Client: The target is a phasin domain-containing protein from Pseudomonadota, possibly just one domain of it.

Target sequence: MTTIDELETKSKEAITHATELNETLVEGASKATKETGIFYKRIIEGKPTDLYHITNAFKKIMANNIEATQQFFNSFKK

Starting minibinder: SRRLDRLEREVRRQNRYFRRRLIRDVSRAAAGQGPAGRRFAASAVAEILALPRQQEAELIREIRDLFDAAS

Structure prediction before any mutation:
């Protein structure tokens, strides 16, 4: 009985944790977009070559957040 | 189970909000950069939206696995 209640509580904690990380990512993405826009105007000849590097950095951060969520759940499984 | 269904709905709701925030806030940040900035935002948003969807699926899978292990 308490096991199911504990699972629900831990799941809610994981959801809250992921939500807080996501909010930080949105704020960081907005900031990086502004900084990239300045760089883009100054250097790029209308080709978005450096766009790839910035989106890759965002993808890496998001992938790390997904792994952190998985490791959080692993502490419940054993 | 009812608890699992409720948890899944919450994950989907939070992830939908996150995706909407990404689109809106990145597009706003790029708008001040002119037409080139708007093209950048459109491409960036398209490329990064796959990760929120992956996060949604993974979190739901982990919760389901947790409940299945208890059965």

Consultant: All structures and binding outcomes here are computational estimates, and none has been measured.

Client: The first trial changes the binder by p.Glu58Asp. Glu58, in its second helix, hydrogen-bonds to target Gln70. What happens?

Consultant: The change is predicted to be neutral, so the starting design remains the reference. Aspartate keeps the charge but is one carbon shorter, and only grazes target Ile66 and Gln70. The lost hydrogen bond apparently contributes little.

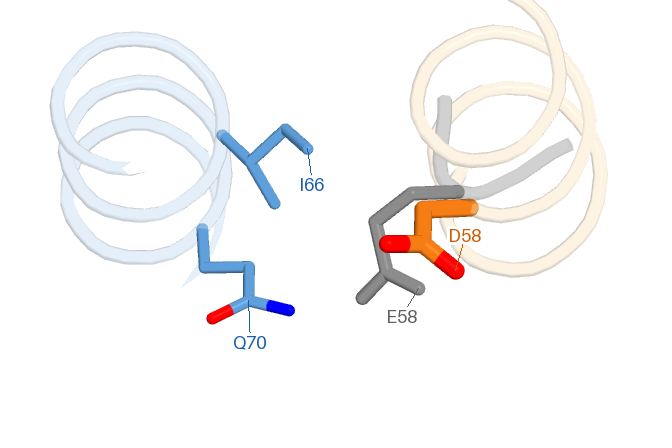
Binder p.Glu58Asp beside target Ile66 and Gln70, with the old side chain gray, the new one orange and target residues blue. Each close-up shows one of several predicted models, with close polar atoms joined by dashes; only those that persist from model to model count as bonds in the text.

Client: What about p.Ile63Gln? This second-helix isoleucine rests against target Ser11, Ile15 and Phe73.

Consultant: Predicted affinity is lower, and Ile63 stays. The variant has no reliable modelled placement, but a polar amide is probably a poor partner for the target's hydrophobic Ile15 and Phe73.

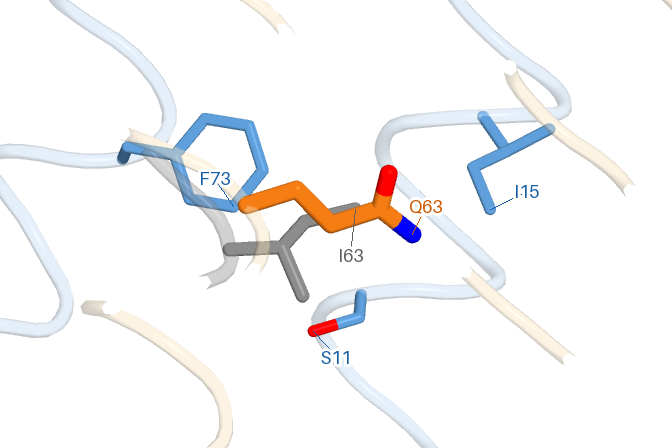
Binder p.Ile63Gln, overlaid on the earlier pose, with target Ser11, Ile15 and Phe73.

Client: One turn along, p.Leu66Thr replaces a leucine touching target Leu7, Phe73 and Phe76.

Consultant: The calculation disfavors it, leaving the reference unchanged. The new contacts are uncertain. Threonine brings a hydroxyl to a greasy patch and branches next to the backbone, which suits helices poorly; either could be responsible.

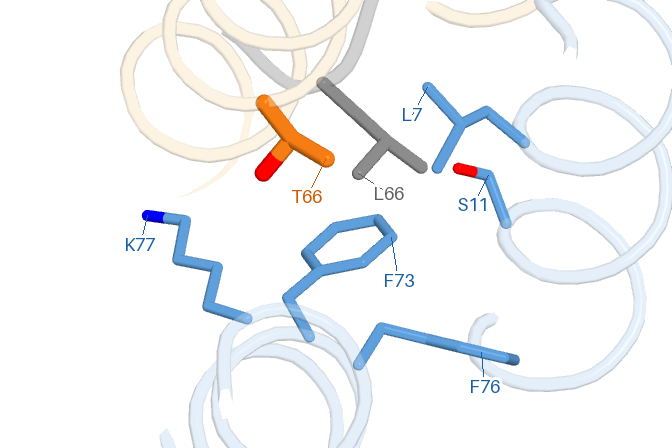
Binder p.Leu66Thr near target Leu7, Phe73 and Phe76.

Client: In the binder's first helix, Gln14 just brushes target Ile15 and Thr19. How does p.Gln14Asn fare?

Consultant: Predicted affinity is about the same, and Gln14 is kept. The shorter amide brushes the same residues, suggesting that neither side chain supplies much to the interface.

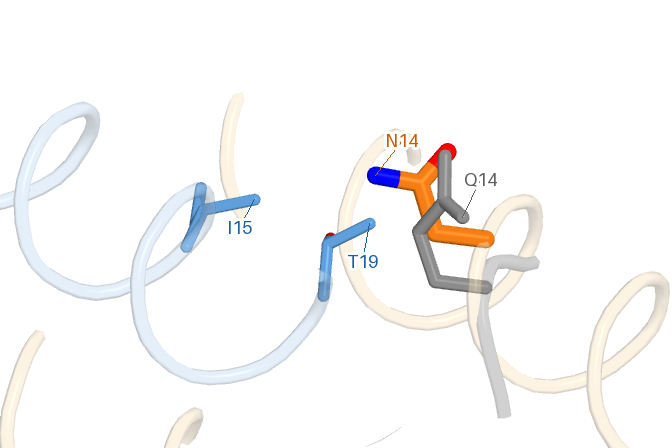
Binder p.Gln14Asn beside target Ile15 and Thr19.

Client: And p.Arg3Tyr + p.Phe18Ala, both in the first helix? Arg3 touches target Ile4 and forms salt bridges with Asp5 and Glu8. Binder Phe18 lies against target Asn22, Leu25, Val26 and Met62.

Consultant: Together they are expected to hurt, and both are dropped. No dependable pose emerges. The pair removes a complementary charge and a broad hydrophobic surface, and this trial cannot separate their costs.

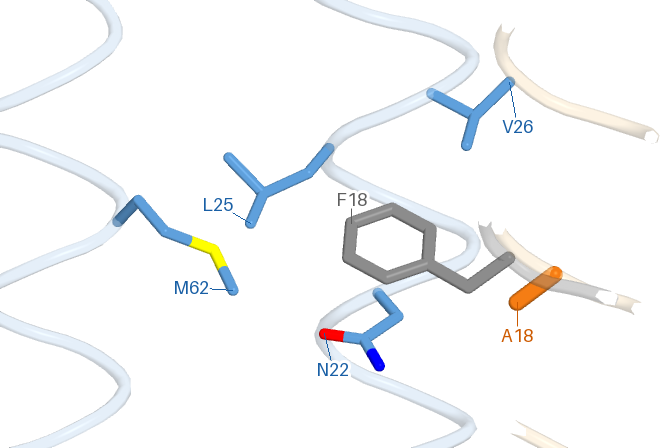
Binder p.Phe18Ala, overlaid on the earlier pose, with target Asn22, Leu25, Val26 and Met62.

Client: Next is p.Ala44Leu, in the second helix. The alanine scarcely reaches target Leu51 and Thr55.

Consultant: This is predicted to be beneficial and becomes the reference. Leucine makes proper contact with both, and with target Ala29 and Phe58. It likely fills a largely hydrophobic space that alanine leaves open, while still suiting the helix. Binder Gln33 also gains a hydrogen bond to the target's Ile38 backbone.

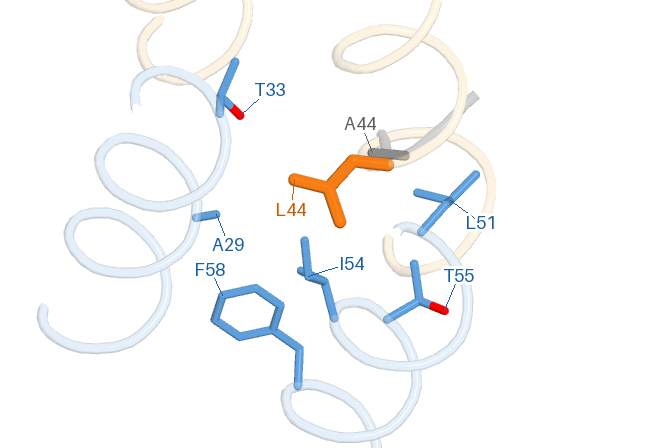
Binder p.Ala44Leu among target Ala29, Leu51, Thr55 and Phe58.

Client: In that same helix, what does p.Ile48Asn + p.Arg61Ala do? Ile48 currently touches target Thr55, while binder Arg61 skims target Gln70.

Consultant: The pair lowers predicted affinity and is set aside. Its binding geometry is unresolved. Putting a polar amide in place of an interface isoleucine is a plausible cause, though losing the arginine may contribute.

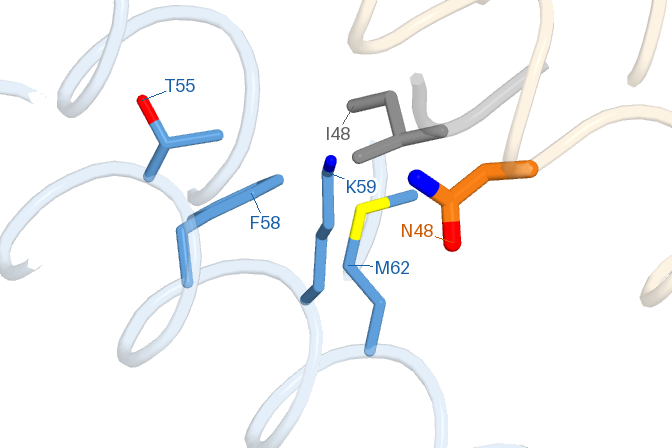
Binder p.Ile48Asn near target Thr55, Phe58, Lys59 and Met62.

Client: How about p.Phe18Ser alone? The ring still covers target Asn22, Leu25, Val26 and Met62.

Consultant: It is strongly disfavored by the calculation, so the reference holds. The binder cannot be placed with confidence. A small, polar serine presumably leaves that mostly hydrophobic patch uncovered in this design.

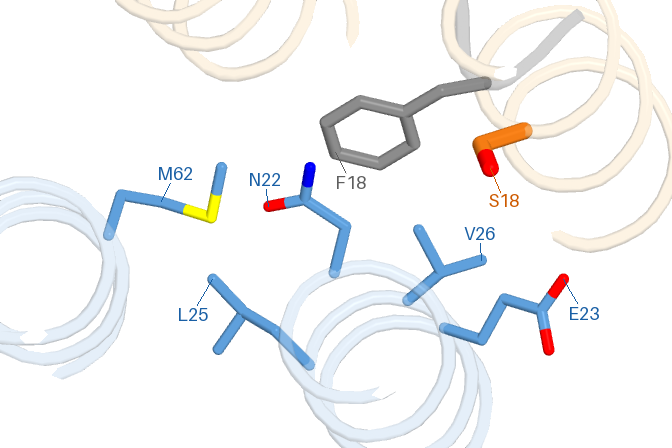
Binder p.Phe18Ser facing target Asn22, Leu25, Val26 and Met62.

Client: Then comes p.Leu66Ala, again replacing the leucine against target Leu7, Phe73 and Phe76.

Consultant: Predicted affinity is much higher, and Ala66 joins Leu44 in the reference. Alanine retains only the contact with target Leu7. Elsewhere, binder Leu51 reaches target Phe58 and binder Gln55 hydrogen-bonds to target Asn65, although other contacts disappear. Perhaps a small, helix-friendly residue lets the binder settle in a way threonine cannot. The contacts alone do not explain so large a gain.

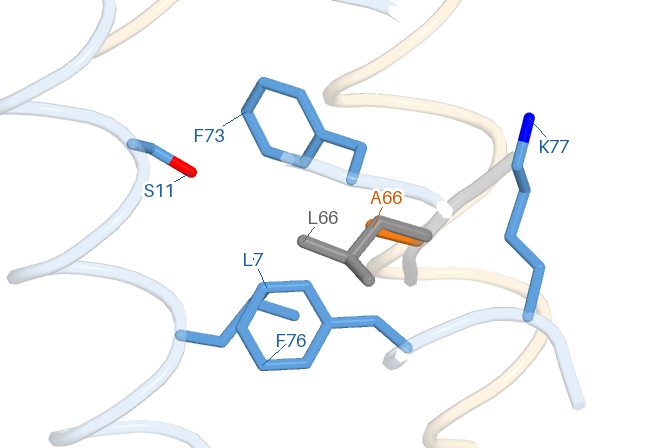
Binder p.Leu66Ala near target Leu7, Phe73 and Phe76.

Client: Near the binder's C-terminus, Ala70 has only glancing contact with target Ile4 and Leu7. What of p.Ala70Lys?

Consultant: It is predicted to be neutral and is not carried forward. Lysine lies along target Thr2, Thr3 and Ile4 and hydrogen-bonds to the Thr2 backbone. Contacts between chain ends may be too mobile to add much.

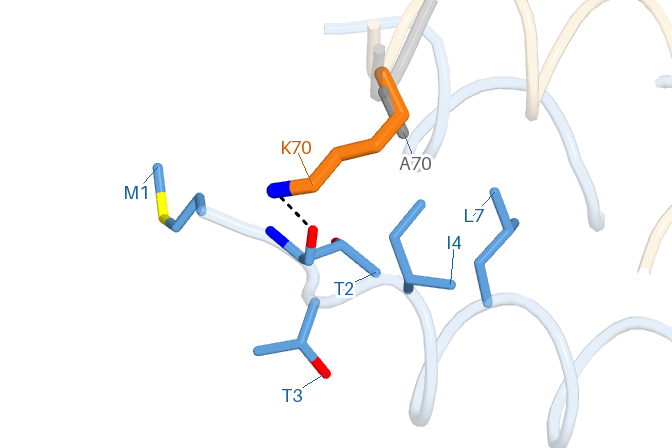
Binder p.Ala70Lys alongside target Thr2, Thr3, Ile4 and Leu7.

Client: Consider p.Arg3Lys + p.Ile63Trp. Arg3 touches target Ile4 and Glu8 and pairs with the charges of Asp5 and Glu8. Binder Ile63 meets target Ser11, Ile15 and Phe73.

Consultant: The combination is expected to hurt badly, and neither change is kept. There is no trustworthy pose to inspect. Lysine preserves the charge, so crowding by tryptophan seems the likelier cause, but neither change is tested alone.

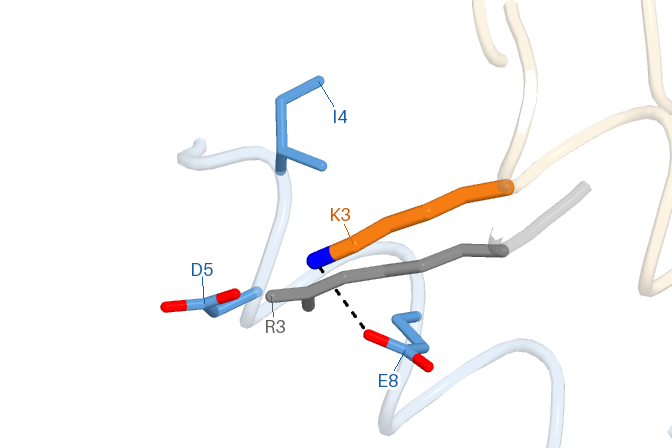
Binder p.Arg3Lys with target Ile4, Asp5 and Glu8.

Client: What follows from p.Gln14Tyr? In this reference, the glutamine only grazes target Thr19.

Consultant: Predicted affinity is far lower, so Gln14 remains. The modelled arrangement is unreliable. Since asparagine is tolerated here, the large, rigid ring may simply lack room. A position with little contact is not necessarily free space.

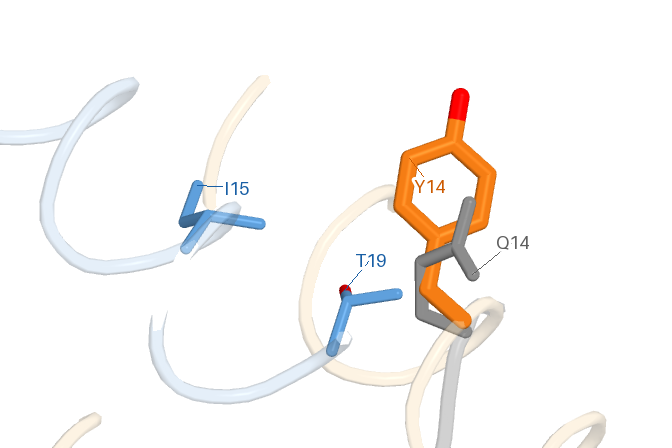
Binder p.Gln14Tyr, overlaid on the earlier pose, with target Ile15 and Thr19.

Client: Now p.Phe18Ser + p.Pro52Phe. Phe18 at this point touches target Asn22 and Val26, and Pro52, in the binder's second helix, hardly reaches target Met62.

Consultant: The calculation favors the pair, and both enter the reference. Ser18 touches only target Asn22, while binder Phe52 covers target Asn22, Leu25, Val26 and Met62, the patch that binder Phe18 occupies in the starting design. Serine alone is strongly disfavored in an earlier reference, so the change at 52 probably compensates. It could do so through the new contacts or by removing a proline, which interrupts a helix's backbone hydrogen bonds.

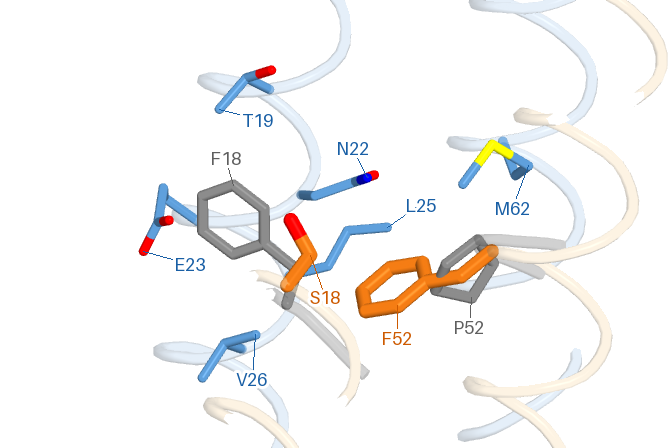
Binder p.Phe18Ser + p.Pro52Phe around target Asn22, Leu25, Val26 and Met62.

Client: A turn further on is p.Gln55Arg. The glutamine touches target Ala18 and Met62 and hydrogen-bonds to Asn22 and Asn65.

Consultant: That is predicted to be deleterious, and Gln55 stays. Arginine still bonds to both asparagines, adds a bond to target Thr69 and touches Leu21. However, binder Phe40 loses target Leu51 and Ile54. The longer, charged side chain may shift the fit, or be costlier to bury than a neutral amide.

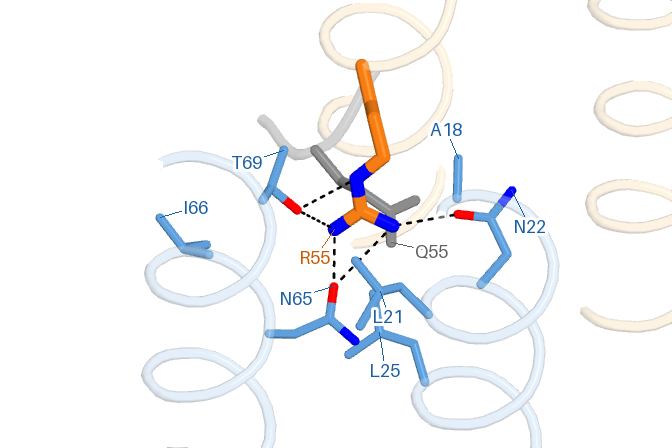
Binder p.Gln55Arg among target Leu21, Asn22, Asn65 and Thr69.

Client: What about p.Phe40Tyr + p.Phe52Val? Phe40, early in the second helix, contacts target Thr33, Thr36, Leu51 and Ile54. Binder Phe52 spans target Asn22, Leu25, Val26 and Met62.

Consultant: Predicted affinity hardly moves, and the reference stands. Tyrosine keeps those contacts except target Ile54, while valine touches only target Asn22. Unless the changes offset each other, the ring at 52 matters less than its contacts suggest.

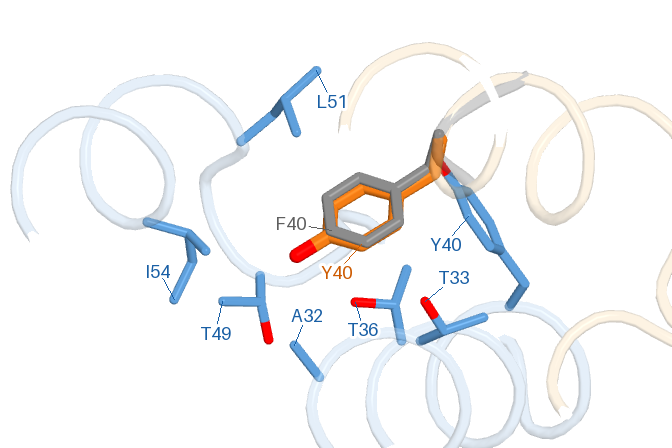
Binder p.Phe40Tyr beside target Thr33, Thr36, Leu51 and Ile54.

Client: And p.Asp25Met + p.Phe40Gly? Asp25, in the first helix, rests on target Val26, and binder Phe40 has the contacts just described.

Consultant: The pair is predicted to be neutral and is not adopted. Methionine touches target Val26 and Ser30, glycine retains only a faint contact with target Leu51, and binder Arg21 gains a salt bridge to target Glu27. Either the ring is dispensable or the gains mask its loss.

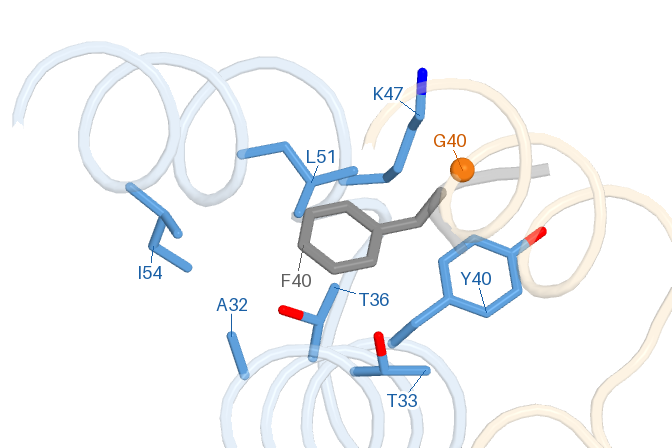
Binder p.Phe40Gly beside target Thr33, Thr36, Leu51 and Ile54.

Client: How does p.Phe52Met do alone, replacing the ring over target Asn22, Leu25, Val26 and Met62?

Consultant: It is expected neither to help nor to hurt, so Phe52 is retained. Methionine, like valine, contacts only target Asn22. This suggests that replacing proline matters more here than supplying an aromatic ring.

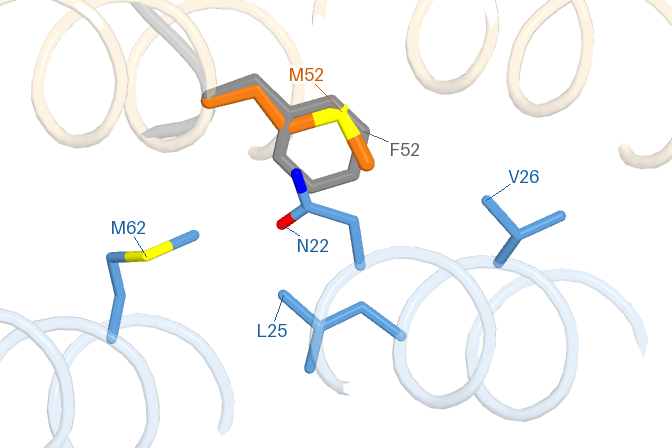
Binder p.Phe52Met facing target Asn22, Leu25, Val26 and Met62.

Client: With p.Ile48Val, the residue replaced now sits against target Phe58. What is the outcome?

Consultant: Predicted affinity is much lower, and Ile48 stays. Valine, just one carbon smaller, loses target Phe58 and merely skims Met62. Binder Phe40 also loses target Leu51 and Ile54, and binder Glu47 loses target Thr55. Isoleucine's reach seems to help seat this whole stretch of helix.

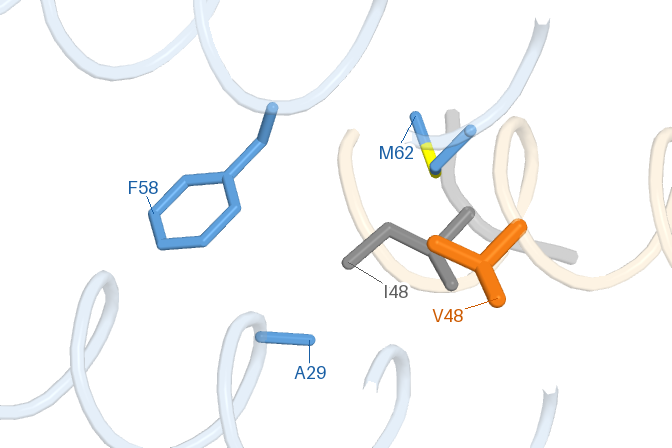
Binder p.Ile48Val near target Ala29, Phe58 and Met62.

Client: What about p.Arg21Lys? This first-helix arginine lightly brushes target Glu23, Val26 and Glu27.

Consultant: The calculation has no real preference, and Arg21 is kept. Lysine grazes only target Val26. It preserves the charge at a loosely engaged position, which probably explains the tolerance.

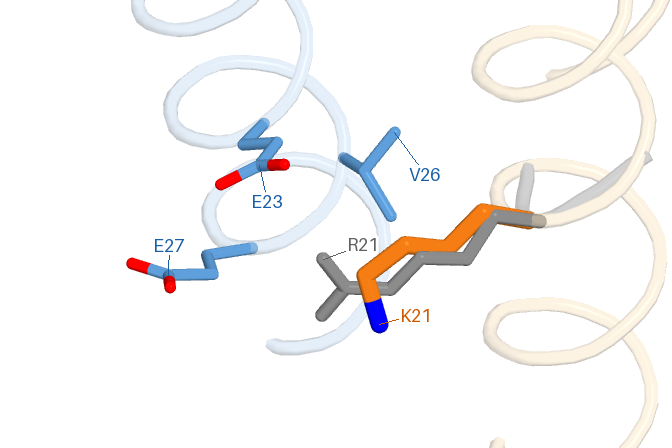
Binder p.Arg21Lys with target Glu23, Val26 and Glu27.

Client: Which design ranks best overall?

Consultant: The one carrying p.Phe18Ser + p.Ala44Leu + p.Pro52Phe + p.Leu66Ala. Its predicted affinity is far higher than the starting design's, and its interface is modelled with confidence.

Final sequence: SRRLDRLEREVRRQNRYSRRRLIRDVSRAAAGQGPAGRRFAASLVAEILALFRQQEAELIREIRDAFDAAS

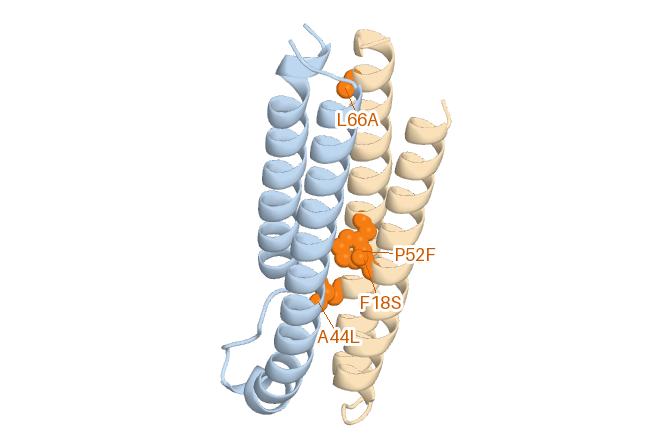
The final complex, with the target pale blue, the binder pale orange and side chains that differ from the start as orange spheres.

Client: What does this target want from a binder?

Consultant: The predictions favor well-fitted aliphatic side chains along the binder's second helix: Leu44 and Ile48 against target Phe58, and Ile63 against target Ile15 and Phe73. At binder position 66 they prefer alanine to leucine, and at 55 a neutral glutamine bonding to target Asn22 and Asn65. Binder Ser18 is favored with Phe52 but not with Pro52, and methionine serves about as well at 52. Binder Arg3 complements target Asp5 and Glu8, though its contribution is never isolated.

The changes tried at binder positions 21, 58 and 70 are predicted to be neutral, as are the paired changes involving 25 and 40. The calculations argue against shortening Ile48, placing glutamine at 63 or threonine at 66, and introducing tyrosine at 14 or arginine at 55.